# An antibody against a Shuttleworthia DUF951 protein

The target is a DUF951 domain-containing protein from Shuttleworthia, possibly just one domain of it. The site consists mostly of strands, with adjoining loops, and mixes hydrophobic and charged side chains.

Target sequence: MPMDLRVGDIVTMKKPHPCGSKDWKLLRVGADIRMECLGCGHLLMLPRNKVEKNIRKVKEQRKPLVADRGRAEV

The binder is an antibody Fv, with its heavy chain (HC) and light chain (LC) each numbered sequentially.

Starting design: VH: EVQLLESGGGLVQPGGSLRLSCAASGFTVGSYTMSWVRQAPGKGLEWVSAIIANSSLTYYADSVKGRFTISRDNSKNTLYLQMNSLRAEDTAVYYCVKHGFKYIGGVLQKTESWGRGTTVTVSS VL: QSVLTQPPSVSEAPGQRVTIACSGSSSNLDNYLVSWYQQLPGKAPTLLIYYDDERASGVSDRFSGSKSGTSASLAISGLQSEDEADYYCAATDFNKFNIVFGGGTKVTVL

Modelled complex:
């Protein structure tokens, strides 16, 4: 089932990054997910289904955008 | 409240060594990715090295690999750059940089803090 | 050497708009996050823009960033004398940690 993932969301992954952090900020959400580790700043791009399998929870979700036509602003 | 103070620069002959220090306050140096960026006189910025938050992972620019070593000492809250086999082209101001994230107005934002730099001159 | 190319200088009159291009290969910038830095004379650099187009805290909305294909751009509107500085683009790729800076652009306010 596709998760409701949005650019700007903070997700907690099931497995920690080698820096010890589990938290990632989503920078692009499409067929691939582009995200940044909030522990160390490592940038990672993975297929969406692989990312969704590893999400433990959506820790913060950006509010729905009403008139935005591009990358979400916060 | 975040402060970064670089030291250990100076005049050194080619082939010599220096150790730069970056004393940190207002945060724990081991908890953040830290880097060194340098700027030769009248030139642009060049990334030199980084050490990754909460780990021993390190990265280096090709121009310094095998000669420079980044490290930190959490008990002294200090970042280091050991520079060996120095060359004239290593002459620069060296900046210590903290990379992090902070909530500002309820929004998580990327932040950077830069020190004032310390000058290294490699000259015969 | 630099993967990112910037013009060495740009000039405009006060109140006008100036743009600074930052160019890479067609696959490089799409797979990178672009940042922009301001360096006032004699000072350390400060972060202006990150994630291609996000302003850092405290940065005037006269500054804006964009990225399209292999090119990124910094725009300064309402140009003021205090904007005279060197400006650097920087790129960080996905899947590894390193930062590549452009060569820098000196902005002169006429």
């Amino acid at each position: 089932m596709p998760m409701d993932l949005r650019v700007g969301d903070i997700v907690t992954m099931k497995k920690p990054h080698p820096c010890g952090s589990k938290d990632w900020k989503l920078l692009r959400v499409g067929a691939d997910i582009r995200m940044e580790c909030l522990g160390c700043g490592h940038l990672l791009m993975l297929p969406r289904n692989k990312v969704e399998k590893n999400i433990r929870k959506v820790k913060e979700q950006r509010k729905p955008l009403v008139a935005d036509r591009g990358r979400a602003e916060v | 409240e975040v402060q970064l103070l670089e030291s250990g620069g100076g005049l050194v002959q080619p082939g010599g060594s220096l150790r730069l220090s970056c004393a940190a306050s207002g945060f724990t140096v081991g908890s953040y990715t830290m880097s060194w960026v340098r700027q030769a006189p009248g030139k642009g910025l060049e990334w030199v090295s980084a050490i990754i938050a909460n780990s021993s992972l390190t990265y280096y620019a090709d121009s310094v690999k095998g000669r420079f070593t980044i490290s930190r000492d959490n008990s002294k809250n200090t970042l280091y750059l050991q520079m060996n086999s120095l060359r004239a082209e290593d002459t620069a101001v060296y900046y210590c940089v903290k990379h992090g994230f902070k909530y500002i107005g309820g929004v998580l934002q990327k932040t950077e803090s830069w020190g004032r730099g310390t000058t290294v001159t490699v000259s015969s | 050497q630099s993967v990112l190319t910037q013009p060495p200088s740009v000039s405009e009159a006060p109140g006008q708009r100036v743009t600074i291009a930052c160019s890479g290969s067609s696959s490089n910038l799409d797979n990178y996050l672009v940042s922009w830095y301001q360096q006032l004379p004699g000072k350390a650099p400060t972060l202006l823009i990150y994630y291609d187009d996000e302003r850092a805290s405290g940065v005037s909305d006269r500054f804006s960033g964009s990225k399209s294909g292999t090119s990124a751009s910094l725009a300064i509107s309402g140009l003021q004398s205090e904007d005279e500085a060197d400006y650097y683009c920087a790129a960080t790729d996905f899947n590894k940690f390193n930062i590549v800076f452009g060569g820098g652009t000196k902005v002169t306010v006429l």

All structures and binding outcomes here are computer predictions, not measurements. Each trial edits the template, the best design so far.

## The antibody's binding loops

Problem 1. The starting design has no reliable placement on the target, so its contacts are unknown. What comes of HC S31R in CDR-H1 with HC V107G in CDR-H3?

Solution. The pair scores below the template. Adding a charge and removing a side chain leaves the placement uncertain, with no contacts to explain the loss.

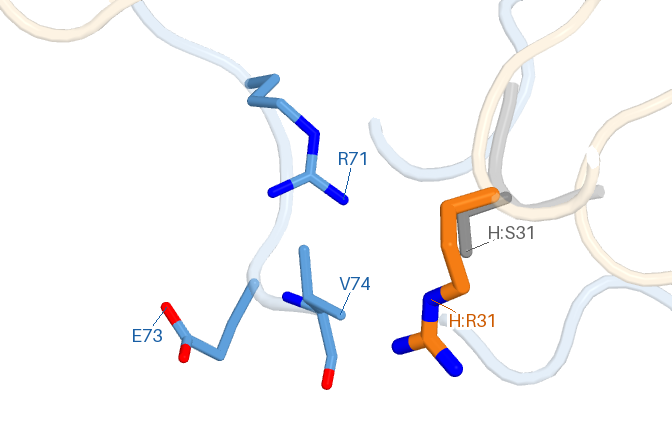
HC S31R near target R71, E73 and V74, with the old binder laid onto the new pose (old side chain gray, new orange, target residues blue). In every panel, a dashed line is a polar contact in that particular model; the text goes by what most predictions agree on, which may be fewer bonds.

Problem 2. HC S55Y adds a ring to CDR-H2, and LC F94H makes a CDR-L3 ring more polar. How do they fare?

Solution. They score below the template, and the binder still finds no definite position.

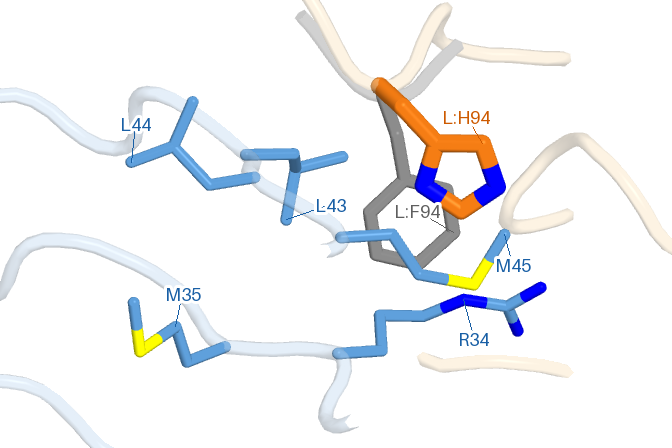
LC F94H with target R34, M35 and L43 to M45.

Problem 3. What happens when LC T92W and LC F94Y both enlarge CDR-L3 side chains?

Solution. The bulkier loop scores below the template. Without a dependable structure, the cause is unclear.

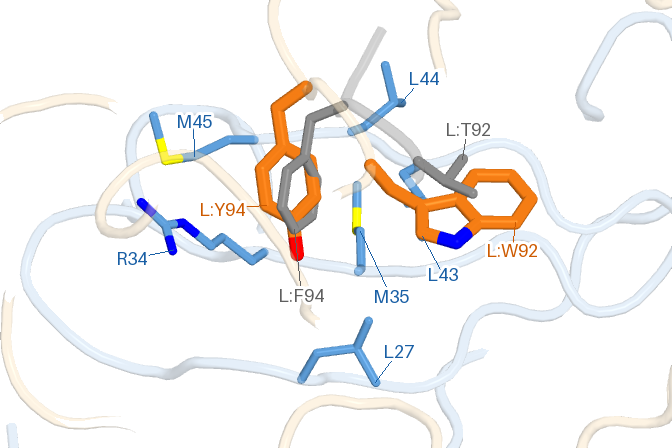
LC F94Y and T92W with target L27, R34, M35 and L43 to M45.

Problem 4. HC N54L makes CDR-H2 more hydrophobic, while LC Y51D puts an acid in CDR-L2. What is the result?

Solution. This variant also scores below the template, again with no trustworthy contacts.

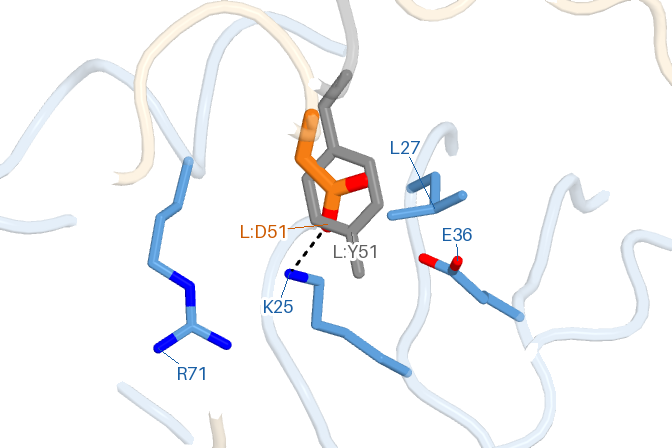
LC Y51D with target K25, L27, E36 and R71.

Problem 5. LC Y51F removes a hydroxyl, and LC F97V removes a CDR-L3 ring. Where does this pair land?

Solution. It scores below the template. How it docks remains unresolved.

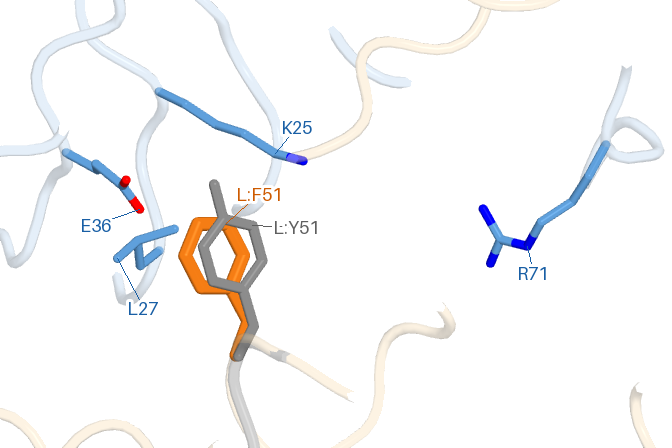
LC Y51F with target K25, L27, E36 and R71.

Problem 6. LC L33V shortens a CDR-L1 side chain, and LC N95H brings an imidazole into CDR-L3. What follows?

Solution. The pair scores above the template and is carried forward. The binder now has a defined position, with LC V33 against target L43. LC H95 forms backbone hydrogen bonds with target H42 and L43, rests against L44 and M45, and hydrogen-bonds to the M45 backbone. Pairing with this hydrophobic strand probably anchors the binder, though neither edit is tested alone.

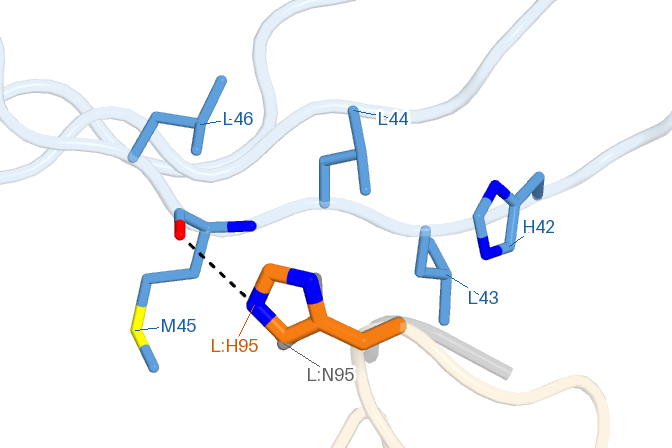
LC N95H with target H42 to L46.

## The strands around target R34 and L43

Problem 7. HC F101 in CDR-H3 lies against target E36, L38 and G41, and LC V33 meets target L43. What do HC F101K and the reversal LC V33L do?

Solution. They score far below the template, and the defined placement disappears. Lysine may be a poor substitute for the ring despite the nearby acid, or leucine may crowd target L43.

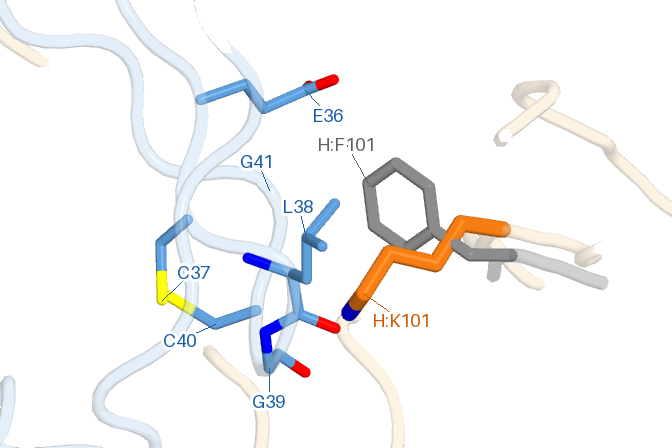
HC F101K, laid onto the earlier pose, with target E36 to G41.

Problem 8. LC N31 in CDR-L1 only grazes target R34, as LC D93 in CDR-L3 does target L43. How do LC N31Y and LC D93E compare?

Solution. Together they score far above the template, and both are kept. LC Y31 lies against target M45, while LC E93 makes no lasting target contact. Elsewhere, LC F97 gains packing with target H42, and HC N54 loses its packing with target C19. A ring suits methionine's flexible, nonpolar side chain, which may explain the gain, but the two edits share the credit.

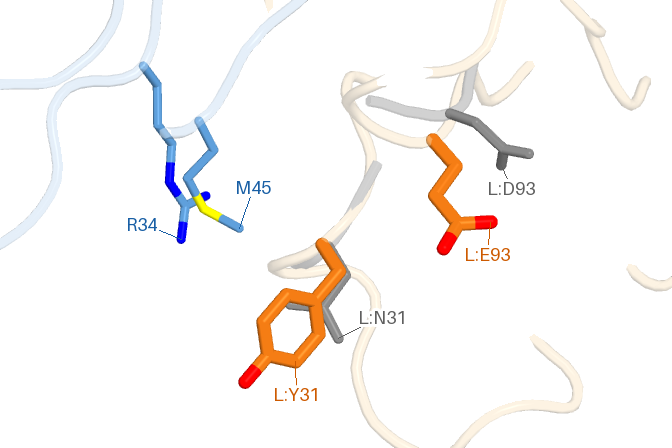
LC N31Y and D93E with target R34 and M45.

Problem 9. LC T92 touches target L43, and LC F94 nestles among target R34, L43, L44 and M45. What is the effect of LC T92M with LC F94Y?

Solution. The variant scores far below the template and can no longer be placed reliably. This patch may lack room for a longer side chain or an extra hydroxyl.

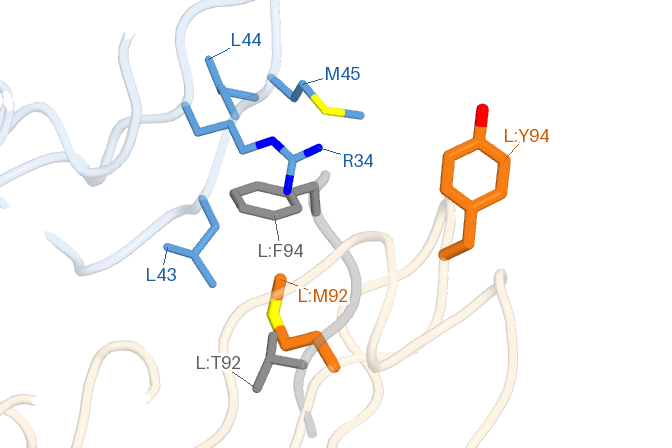
LC F94Y and T92M, laid onto the earlier pose, with target R34 and L43 to M45.

Problem 10. LC D53 in CDR-L2 has no persistent target contact, while LC F94 sits by target R34 and L43 to M45. What about LC D53Y with LC F94K?

Solution. Scoring far below the template, this pair also leaves the docking uncertain. A likely cause is trading a hydrophobic ring for a positive charge beside target R34, although LC D53Y may contribute.

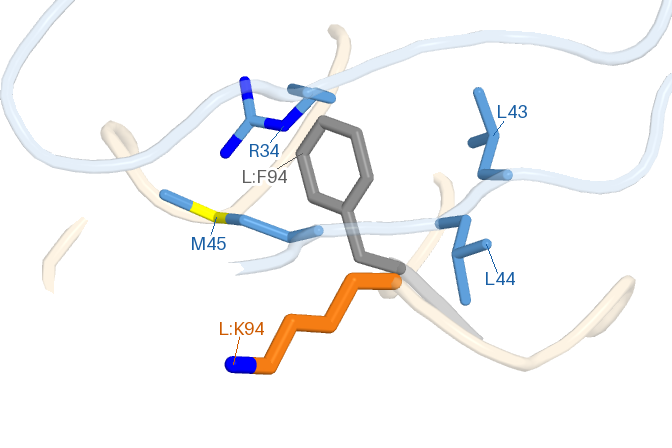
LC F94K with target R34 and L43 to M45.

## Target E36 and the loop at C40

Problem 11. HC F101 covers target E36, L38 and G41, and LC F97 covers target C40, G41 and H42. How does the design respond to HC F101Y and LC F97W?

Solution. It scores above the template and replaces it. HC Y101 still lies against target E36 and L38, no longer G41, and adds hydrogen bonds to E36 and the C37 backbone. LC W97 meets the same residues as before with a broader ring. The new bonds, the larger surface or both could account for the gain.

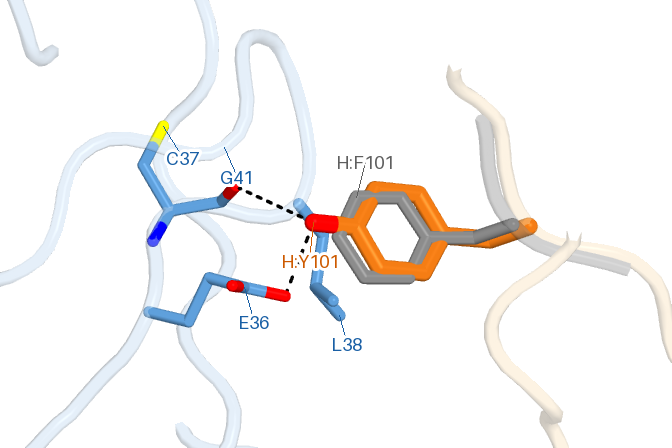
HC F101Y with target E36, C37, L38 and G41.

Problem 12. HC A53 in CDR-H2 touches target C40, and HC Y101 engages target E36, C37 and L38. What results from HC A53L with HC Y101D?

Solution. The design scores far below the template, and the binder shifts. HC L53 reaches target C19, G39 and C40, but HC D101 loses the tyrosine's contacts and sits close to target E36. Repulsion between the acids, together with the missing ring, probably outweighs any added packing.

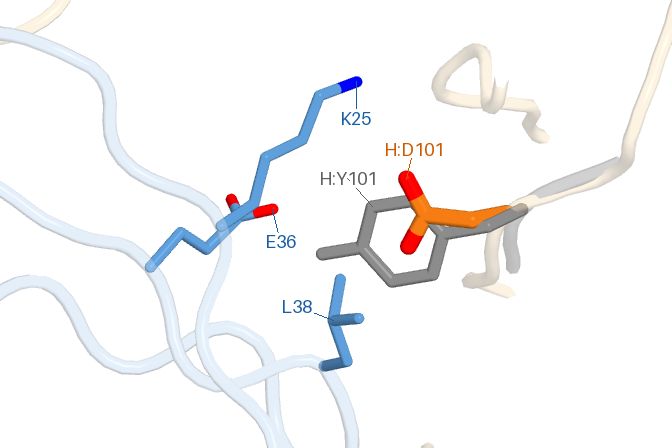
HC Y101D with target K25, E36 and L38, the old binder laid onto the new pose.

Problem 13. LC Y51 lies across target K25, L27 and E36, hydrogen-bonding to E36, and LC W97 spans target C40 to H42. Where do LC Y51K and LC W97H lead?

Solution. They score far below the template. LC K51 still touches target L27 and forms a salt bridge with E36, but approaches the positive K25. LC H97 keeps only target H42, now with a hydrogen bond. The binder moves: HC L57 meets target P18, HC Y101 loses its bond to target C37, and HC K110 loses its salt bridge to target E36. The new salt bridge seems merely to replace an existing one, while aromatic packing is lost.

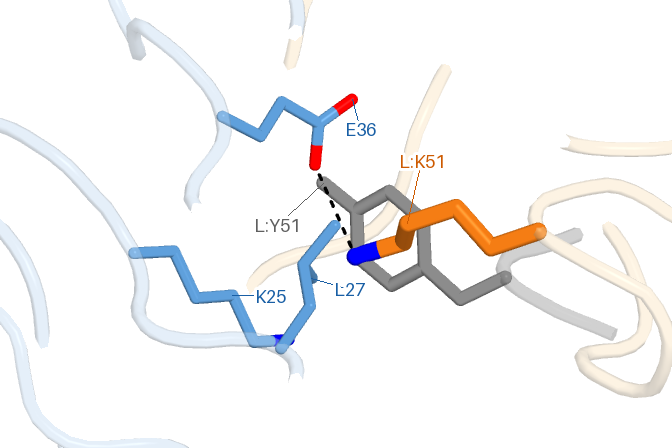
LC Y51K with target K25, L27 and E36.

## Target E60, I10 and the arginines

Problem 14. HC Y103 in CDR-H3 touches and hydrogen-bonds to target E60, while LC F94 contacts target R34 and L43 to M45. How do HC Y103N and LC F94S perform?

Solution. The smaller side chains score below the template. HC N103 has no stable contact, and LC S94 offers just a hydrogen bond to target R34. LC V33 gains packing with that arginine, but LC D30 loses its salt bridge to it, and HC Y101 loses packing with target E36. Small polar groups apparently cannot make up for both rings.

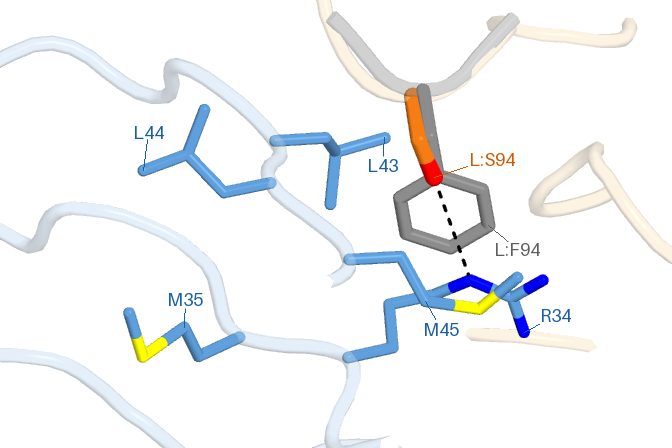
LC F94S with target R34, M35 and L43 to M45.

Problem 15. HC N54 just brushes target C19, and HC Y103 bonds to target E60. What happens with HC N54W and HC Y103F?

Solution. This pair scores far below the template, with the binder repositioned. HC W54 only skims target C19 and G39, and HC F103 leaves target E60 for faint contact with I10, Q61 and V74. The lost hydroxyl may matter, but trial 14 removes it at less cost, so the bulky tryptophan may share the blame.

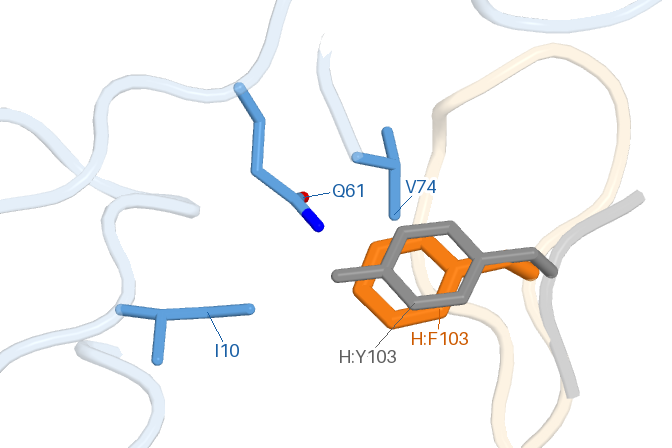
HC Y103F with target I10, Q61 and V74, the old binder laid onto the new pose.

Problem 16. HC L108 in CDR-H3 rests on target I10 and L38, with a backbone hydrogen bond to K25. LC D30 in CDR-L1 forms salt bridges with target R28 and R34, plus a backbone bond to R34. What do HC L108I and LC D30N bring?

Solution. They score below the template. HC I108 preserves the leucine's contacts. LC N30 keeps the backbone bond and hydrogen-bonds to target R28, but cannot form salt bridges. As the binder shifts, LC E54 gains a salt bridge with target K25, and HC Y103 leaves target E60. Losing the charge beside the arginines is a plausible cause.

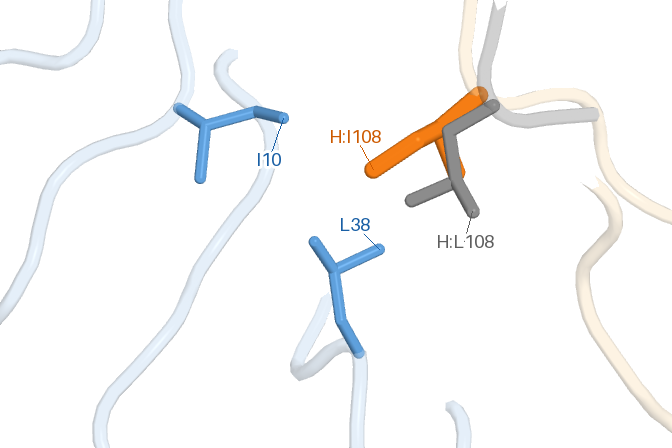
HC L108I with target I10 and L38.

## The whole interface

The best design comes from trial 11 and carries HC F101Y with LC N31Y, L33V, D93E, N95H and F97W. It scores far above the start, and its interface is predicted with moderate confidence.

Final design: VH: EVQLLESGGGLVQPGGSLRLSCAASGFTVGSYTMSWVRQAPGKGLEWVSAIIANSSLTYYADSVKGRFTISRDNSKNTLYLQMNSLRAEDTAVYYCVKHGYKYIGGVLQKTESWGRGTTVTVSS VL: QSVLTQPPSVSEAPGQRVTIACSGSSSNLDYYVVSWYQQLPGKAPTLLIYYDDERASGVSDRFSGSKSGTSASLAISGLQSEDEADYYCAATEFHKWNIVFGGGTKVTVL

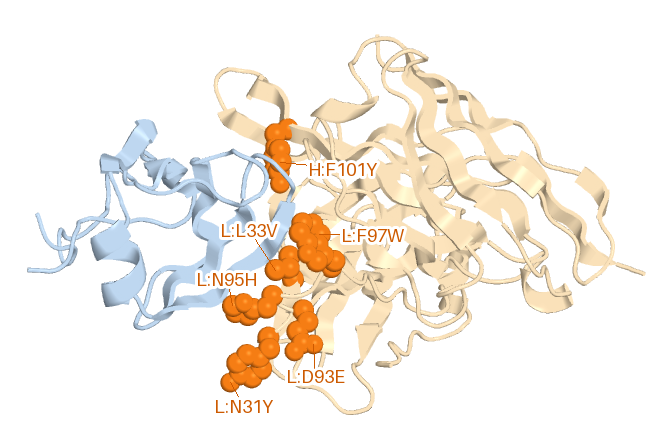
The final complex, with the target pale blue, the binder pale orange and side chains that differ from the start as orange spheres.

Because the edits come in pairs, preferences at single positions are inferences. Along target L43 to M45, the predictions favor compact side chains at LC V33 and T92, rings at LC Y31 and F94, and backbone pairing by LC H95. Around target E36, they favor hydrogen-bonding tyrosines at HC 101 and LC 51, alongside the positive HC K110. LC W97 supplies a broad ring over target C40 to H42, with HC T33, I52 and A53 also meeting C40.

Further out, the predictions favor an acid at LC 30 for target R28 and R34, tyrosine at HC 103 for target E60, and an aliphatic side chain at HC 108 for target I10 and L38. They disfavor replacing interface rings with charged or small polar groups, enlarging LC 92 and 94 together, and placing like charges beside target E36 or K25.